Target, the tRNA threonylcarbamoyladenosine biosynthesis protein TsaE from the Microgenomates group: MEKVTREFTSKSAEETKSFAKNLAKKIKAGEIVALYGSLGAGKTTFVQGLVAGLGYEGRVFSPTFIFVRPYKLANSKHPPARLRQANRAGKTGNRKQKGKIKTLYHIDLYRVEKETDLKTLGIEEFLADKDAASVIEWPEKIDKILPKETIKIKIEIIGENERRIKVDE

Starting binder, a 72-residue minibinder: QYVSPAEIFRRIDALFDGAPDLEDDPLVQGAHEQARRTIERILAERPITPEEAEQAEDEVRARIDYARRRRQ

Structure prediction before any mutation:
């Protein structure tokens, strides 16, 4: 897997949403996005852009009470994306993944206090869903179960209206 | 202004009672249990605002809607 680091300086909520909307074009089914940043850094604003970029037209709020909120994306399509593995080498010609994401799981672990909270909700089952993508706020709470290929994004407050967004794939 | 503990639990439980077709769905049972647990943790420190009660209900509705779609 190729590691790619992108950095963007956002000067407003609209720029943060626009950046996330463009990033959504590169997200494939089965992928997990982990959003790091302090309270007020703009993680929910980023998710609003990401979800919009995946074709969801409803309202987006962080699910702090039951931690996982599914968004149905059945009518949305992604452009074809690069496969994460070399199965595009053309030997068999068999493409196993279409890149269509049926559901986005918006996960917010801010209020998680015990690992039993995660077990009750079946968090690992959501993250293993191959027809879905996940975006996780406060991923520190589950560092030990995140797959190594998780897309990590850090949002830093660097000024009054300025945010530094770093994407590590 | 705040929502009483009895009122918020009644509102949350009513959403799950209104979905008897999902009473054996682990995702819905887990959500119900977690919603109550989160509310209890907040109430141990402070009252719940009307906005928080509405958000909890919205999260529960979204989970119920999702579980129904998966059964189709």
């Amino acid at each position: 897997m190729e590691k790619v680091t992108r950095e963007f300086t956002s000067k407003s909520a609209e720029e943060t949403k626009s950046f996330a909307k463009n990033l959504a074009k590169k997200i494939k089914a089965g992928e997990i996005v982990a959003l790091y940043g302090s309270l007020g850094a703009g993680k929910t604003t980023f998710v609003q852009g990401l979800v919009a970029g995946l074709g969801y037209e409803g309202r987006v709020f962080s699910p702090t009470f039951i931690f996982v909120r599914p968004y149905k994306l059945a009518n949305s399509k992604h452009p074809p994306a690069r496969l994460r593995q070399a199965n595009r080498a053309g030997k068999t010609g068999n493409r196993k993944q279409k890149g269509k994401i049926k559901t986005l799981y918006h996960i917010d672990l801010y209020r998680v206090e015990k690992e039993t909270d995660l077990k009750t909700l079946g968090i690992e089952e959501f993250l293993a869903d191959k027809d879905a993508a996940s975006v996780i706020e406060w991923p520190e709470k589950i560092d030990k179960i995140l797959p190594k290929e998780t897309i990590k994004i850090k949002i830093e407050i660097i000024g009054e209206n300025e945010r530094r967004i770093k994407v590590d794939e | 202004q705040y929502v009483s503990p009895a009122e918020i639990f009644r509102r949350i439980d009513a959403l799950f009672d209104g979905a008897p077709d999902l009473e054996d769905d682990p995702l819905v049972q887990g959500a119900h249990e977690q919603a109550r647990r989160t509310i209890e943790r907040i109430l141990a420190e402070r009252p719940i605002t009307p906005e928080e009660a509405e958000q909890a209900e919205d999260e529960v509705r979204a989970r119920i809607d999702y579980a129904r779609r998966r059964r189709q």

The binder's second and third helices face a target loop spanning S62 to F67, the strand residues V68 to K72 and Y105, and a stretch from R111 to F126. All structures and effects here are computational predictions, not measurements. Each variant is compared with the incumbent, the best design so far. Substituted residues are the binder's, and the partners they touch are the target's.

## Variant 1

In helix 2, L27 rests on target F126, and Q34 on F67 and L121. In helix 3, E59 hydrogen-bonds to the backbone of target T64, F65 and I66. Is the combination L27Y, Q34N and E59S expected to enhance or reduce affinity?

Result: Expected to reduce it sharply. No reliable bound arrangement emerges. Serine is probably too short to replace glutamate's backbone bonds, though the other substitutions may contribute.

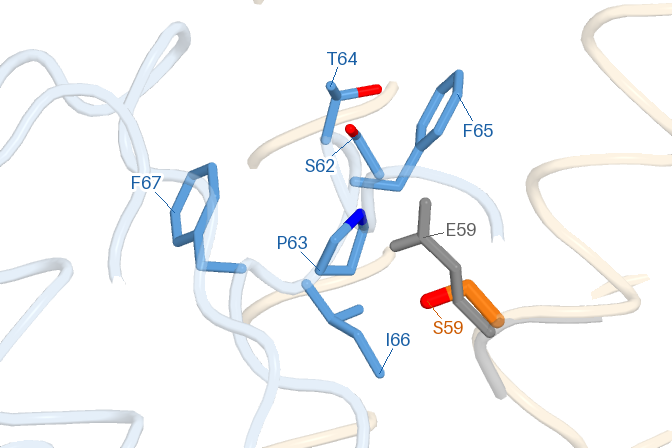
E59S overlaid on the earlier pose near target T64, F65 and I66, with the old side chain gray, the new one orange and target residues blue. In every panel, a dashed line is a polar contact in that particular model; the text follows the consensus of the predictions, so the two can differ.

## Variant 2

Binder R41 forms salt bridges with target E113 and D117, R63 bonds to the V68 backbone, and Y66 lies against P70, Y105 and F126. Is a variant with R41S, R63M and Y66R worth synthesizing for tighter binding?

Result: No, it is predicted to bind worse. S41 loses both bridges and M63 the backbone bond. R66 keeps a hydrogen bond to Y105 and pairs with D129, apparently too little compensation.

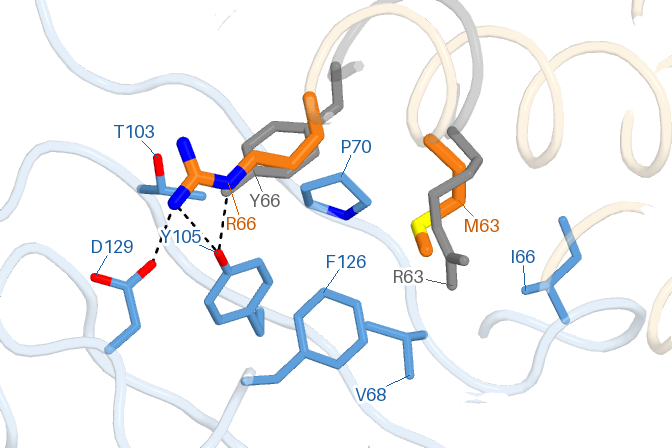
Y66R and R63M near target V68, P70, Y105, F126 and D129.

## Variant 3

I42, in helix 2, sits against target F65 and R111. Is I42V predicted to damage the interface?

Result: Yes, binding likely suffers. Valine only grazes both partners, suggesting that isoleucine's extra carbon is needed to reach them.

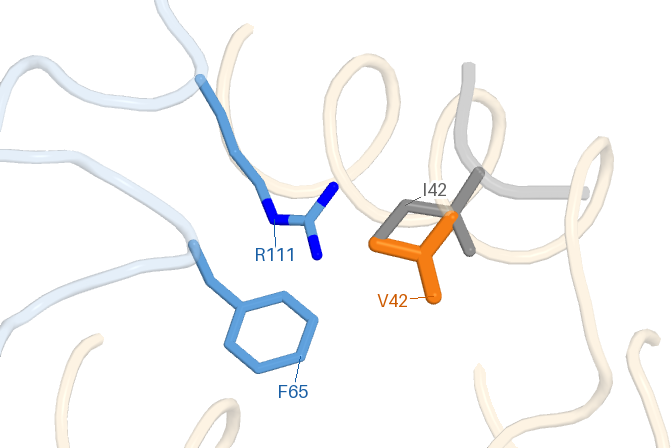
I42V beside target F65 and R111.

## Variant 4

Binder Q34 touches target F67 and L121, while I48, in the loop between helices 2 and 3, has no consistent partner. Are Q34I and I48F together expected to raise or lower affinity?

Result: Expected to raise it, and this becomes the incumbent. I34 contacts target I66, F67, D117 and T120, and F48 reaches F65. Burying more nonpolar surface plausibly outweighs the loss of binder I39's contact with F65 and Q55's bond to T64. Neither substitution can be credited alone.

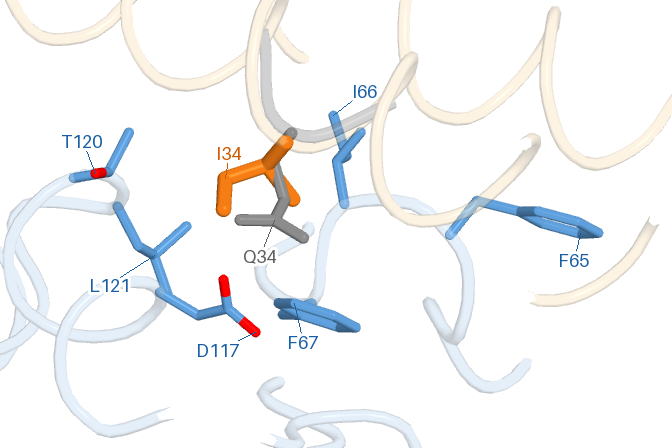
Q34I among target I66, F67, D117, T120 and L121.

## Variant 5

D58, in helix 3, forms a salt bridge with target R69. Is D58W worth making for tighter binding?

Result: No, weaker binding is predicted. Tryptophan lies against the arginine but cannot balance its charge, and binder A62 loses contact with it too. Bulk seems a poor replacement for the ion pair.

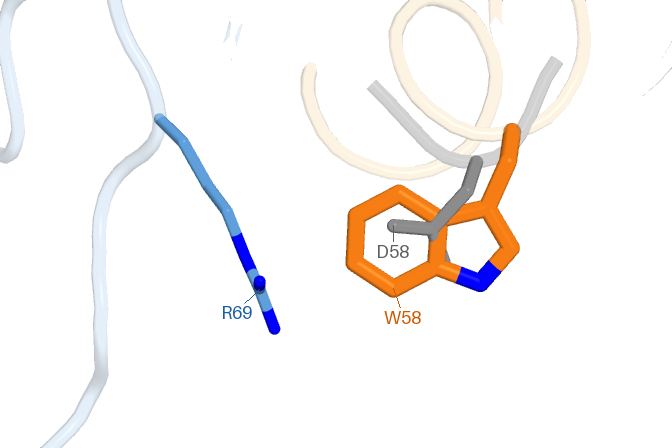
D58W beside target R69.

## Variant 6

Binder T38 bonds to the backbone of target F65, F48 rests on that same residue, and D58 pairs with target R69. Are T38N, F48I and D58E predicted to harm the interface?

Result: Yes, binding likely suffers, although N38 keeps the bond and adds F67, and E58 bridges both target R59 and R69. I48 hardly reaches F65, so losing the aromatic ring is a possible cause.

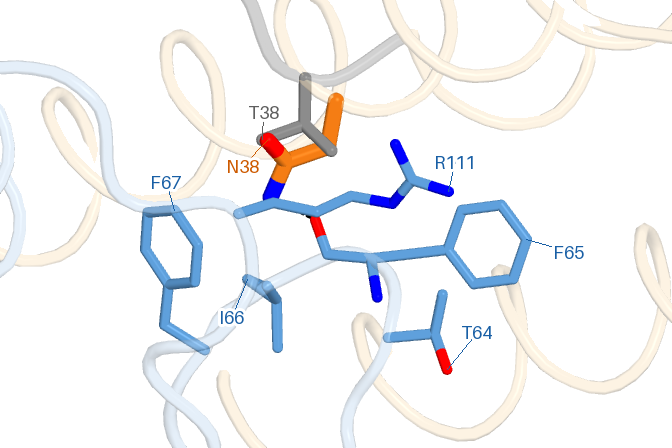
T38N near target T64, F65, I66 and F67.

## Variant 7

In helix 2, G30 skims target T120, A31 skims I66, and E33 lies against T120. Are G30S, A31I and E33Q expected to strengthen or weaken binding?

Result: Expected to weaken it. The larger residues at 30 and 31 gain no real contact, Q33 has no stable partner, and binder L27 leaves target F126. Other contacts appear, so the cause is unclear.

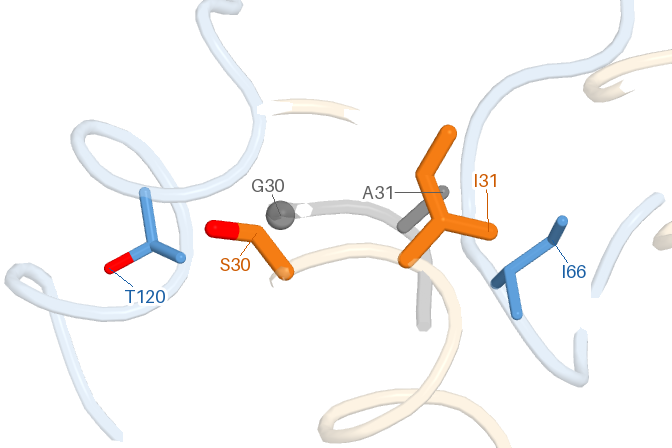
A31I and G30S near target I66 and T120.

## Variant 8

Binder Y66 covers target P70, T103 and Y105, and hydrogen-bonds to Y105. Does Y66V merit synthesis if the goal is tighter binding?

Result: No, it is predicted to bind far worse. Of those partners valine keeps only P70, and binder L27, E33 and R41 also lose contacts. A small side chain probably cannot span this patch, loosening the wider interface.

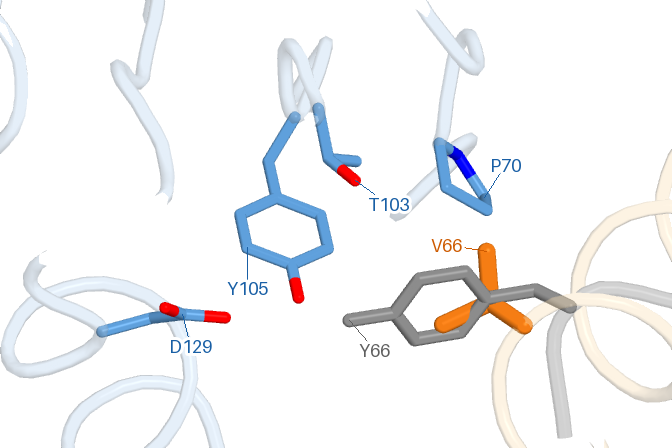
Y66V near target P70, T103 and Y105.

## Variant 9

Binder D58 pairs with target R69, and E59 bonds to the backbone from T64 to I66. Are D58E and E59K predicted to damage the interface?

Result: Yes, binding likely suffers severely, and the model finds no dependable pose. E58 kept its salt bridge in variant 6, so suspicion falls on lysine, which cannot accept hydrogen bonds from backbone NH groups as glutamate can.

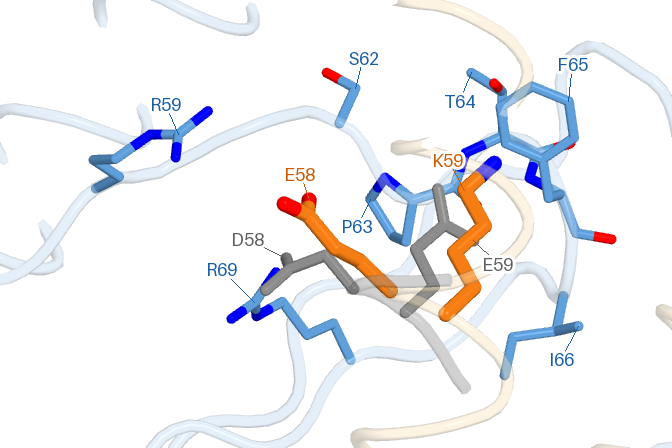
E59K and D58E overlaid on the earlier pose near target T64, F65, I66 and R69.

## Variant 10

Binder R37 forms a salt bridge with target D117, A56 touches F65, and R70 brushes D129. Are R37L, A56V and R70F expected to enhance or reduce affinity?

Result: Expected to do neither, so the incumbent stays. L37 gives up the bridge, V56 stays on F65, and F70 meets K72. Either the bridge matters little or new packing offsets its loss.

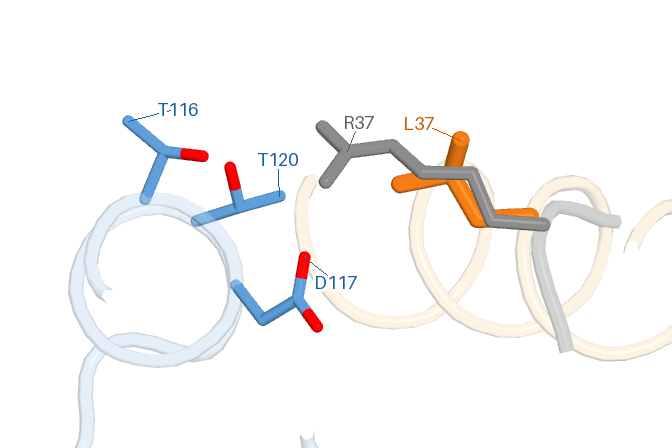
R37L near target T116, D117 and T120.

## Variant 11

A35, in helix 2, makes only glancing contact with target F65 and I66. Is A35M worth synthesizing for tighter binding?

Result: Probably not; predicted binding is about unchanged, and the substitution is not kept. Methionine settles against both residues, so there appears to be room, but the contacts do not explain why filling it brings no gain.

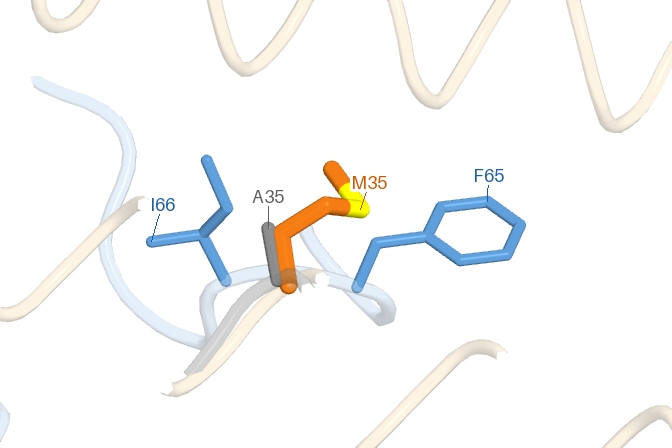
A35M beside target F65 and I66.

## Variant 12

Binder Y66, in helix 3, lies on target P70, T103 and Y105, with a hydrogen bond to Y105. Is Y66W predicted to harm the interface?

Result: No, it likely benefits binding, and it becomes the incumbent. Tryptophan keeps P70, Y105 and the hydrogen bond while trading T103 for F126. Its broader ring probably suits this proline and aromatic surface, consistent with valine's poor showing.

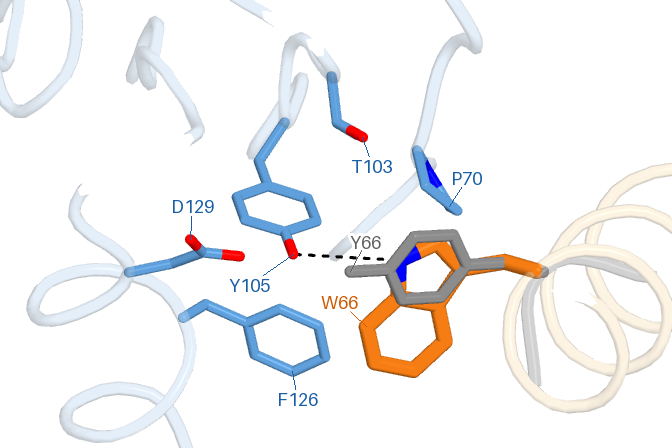
Y66W among target P70, T103, Y105 and F126.

## Variant 13

Binder A31 skims target I66, and A56 touches F65. R41 bridges E113 and D117 and bonds to the R111 backbone. Are A31I, R41M and A56I expected to raise or lower affinity?

Result: Expected to lower it greatly. M41 loses all those polar links, and I31 adds no contact. I56 reaches target I66, but binder I34 and R63 lose it. Removing arginine from the acidic pair is a likely cause, as in variant 2, though crowding may contribute.

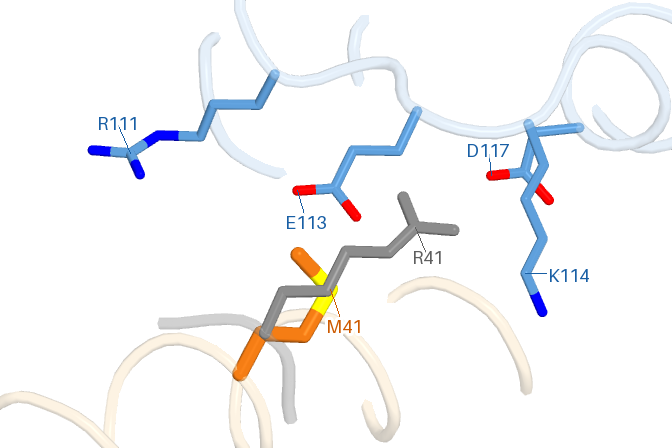
R41M near target R111, E113 and D117.

## Variant 14

Binder L27 rests on target F126, and A35 brushes F65 and I66. Is a variant with L27K and A35I worth making for tighter binding?

Result: No, it is predicted to bind worse. K27 leaves F126 for G122 and a salt bridge with E125. I35 meets F65 and I66, while binder I34 and R63 lose I66. An exposed ion pair may not repay the lost hydrophobic contact, or branched I35 may displace its neighbors.

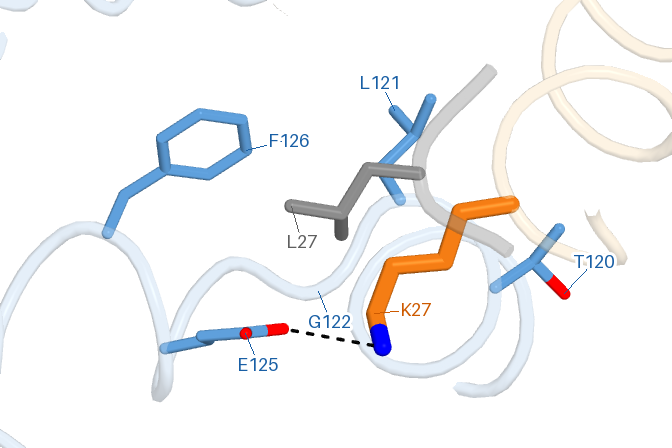
L27K near target G122, E125 and F126.

## Variant 15

Binder E33 touches target T120, A56 touches F65, and the binder's R69 lies against the similarly charged target K72. Are E33D, A56P and R69I predicted to damage the interface?

Result: Yes, binding likely suffers badly, with no trustworthy complex predicted. Proline may disrupt helix 3 just ahead of binder E59, although its effect is not isolated.

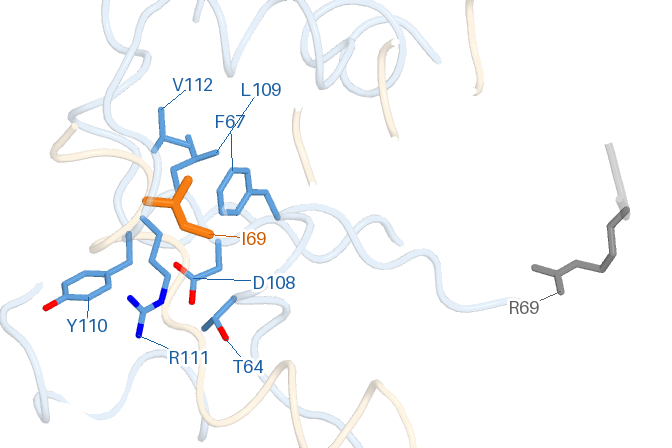
R69I overlaid on the earlier pose, with target T64, F67 and D108 to V112 drawn.

## Variant 16

Binder A6, in helix 1, has no regular target partner. E33 touches target T120, and binder R69 sits against K72. Are A6E, E33I and R69W expected to enhance or reduce affinity?

Result: Expected to enhance it, and all three are kept. E6 still has no partner, I33 lies on T120, and W69 lies on K72. Binder I34 gains L121, while W66 loses its hydrogen bond to Y105. Relieved charge repulsion and added nonpolar packing are plausible reasons, but their shares cannot be separated.

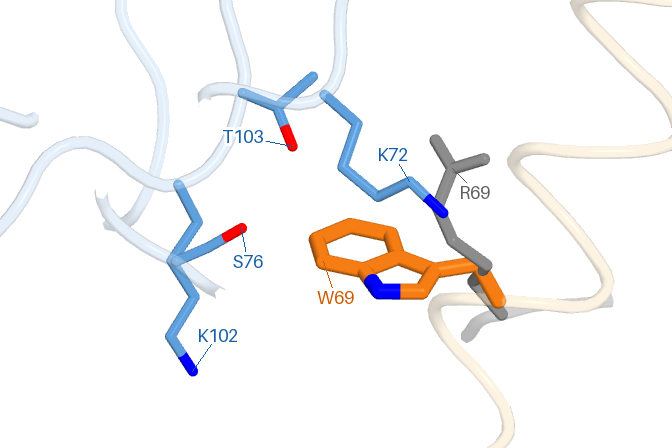
R69W near target K72, S76, K102 and T103.

## What the predictions favor

The best design carries A6E, E33I, Q34I, I48F, Y66W and R69W, and is predicted to bind far better than the starting one: QYVSPEEIFRRIDALFDGAPDLEDDPLVQGAHIIARRTIERILAERPFTPEEAEQAEDEVRARIDWARWRRQ

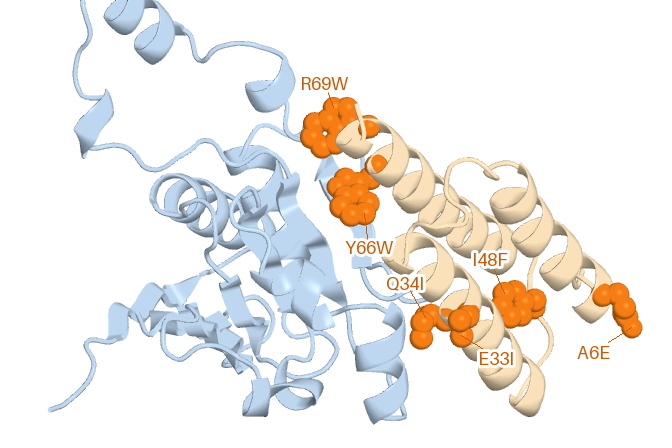
The final complex, with the target pale blue, the binder pale orange and the substituted side chains as orange spheres.

The predictions favor a binder that surrounds target F65 with hydrophobic side chains, including isoleucine at 42 and phenylalanine at 48, while T38 and E59 hydrogen-bond to that loop's backbone. They favor a large aromatic at binder position 66, over target P70, Y105 and F126. Nonpolar residues at 27, 33 and 34 and tryptophan at 69 also appear suitable, though these positions were only changed alongside others.

Charge seems most useful where binder R41 meets target E113 and D117, and where an acid at 58 meets target R69. The predictions argue against removing these charges, replacing E59, shrinking 42 or 66, or placing proline in helix 3. Extra bulk at binder positions 31, 35 and 56 shows no predicted benefit in the variants tried.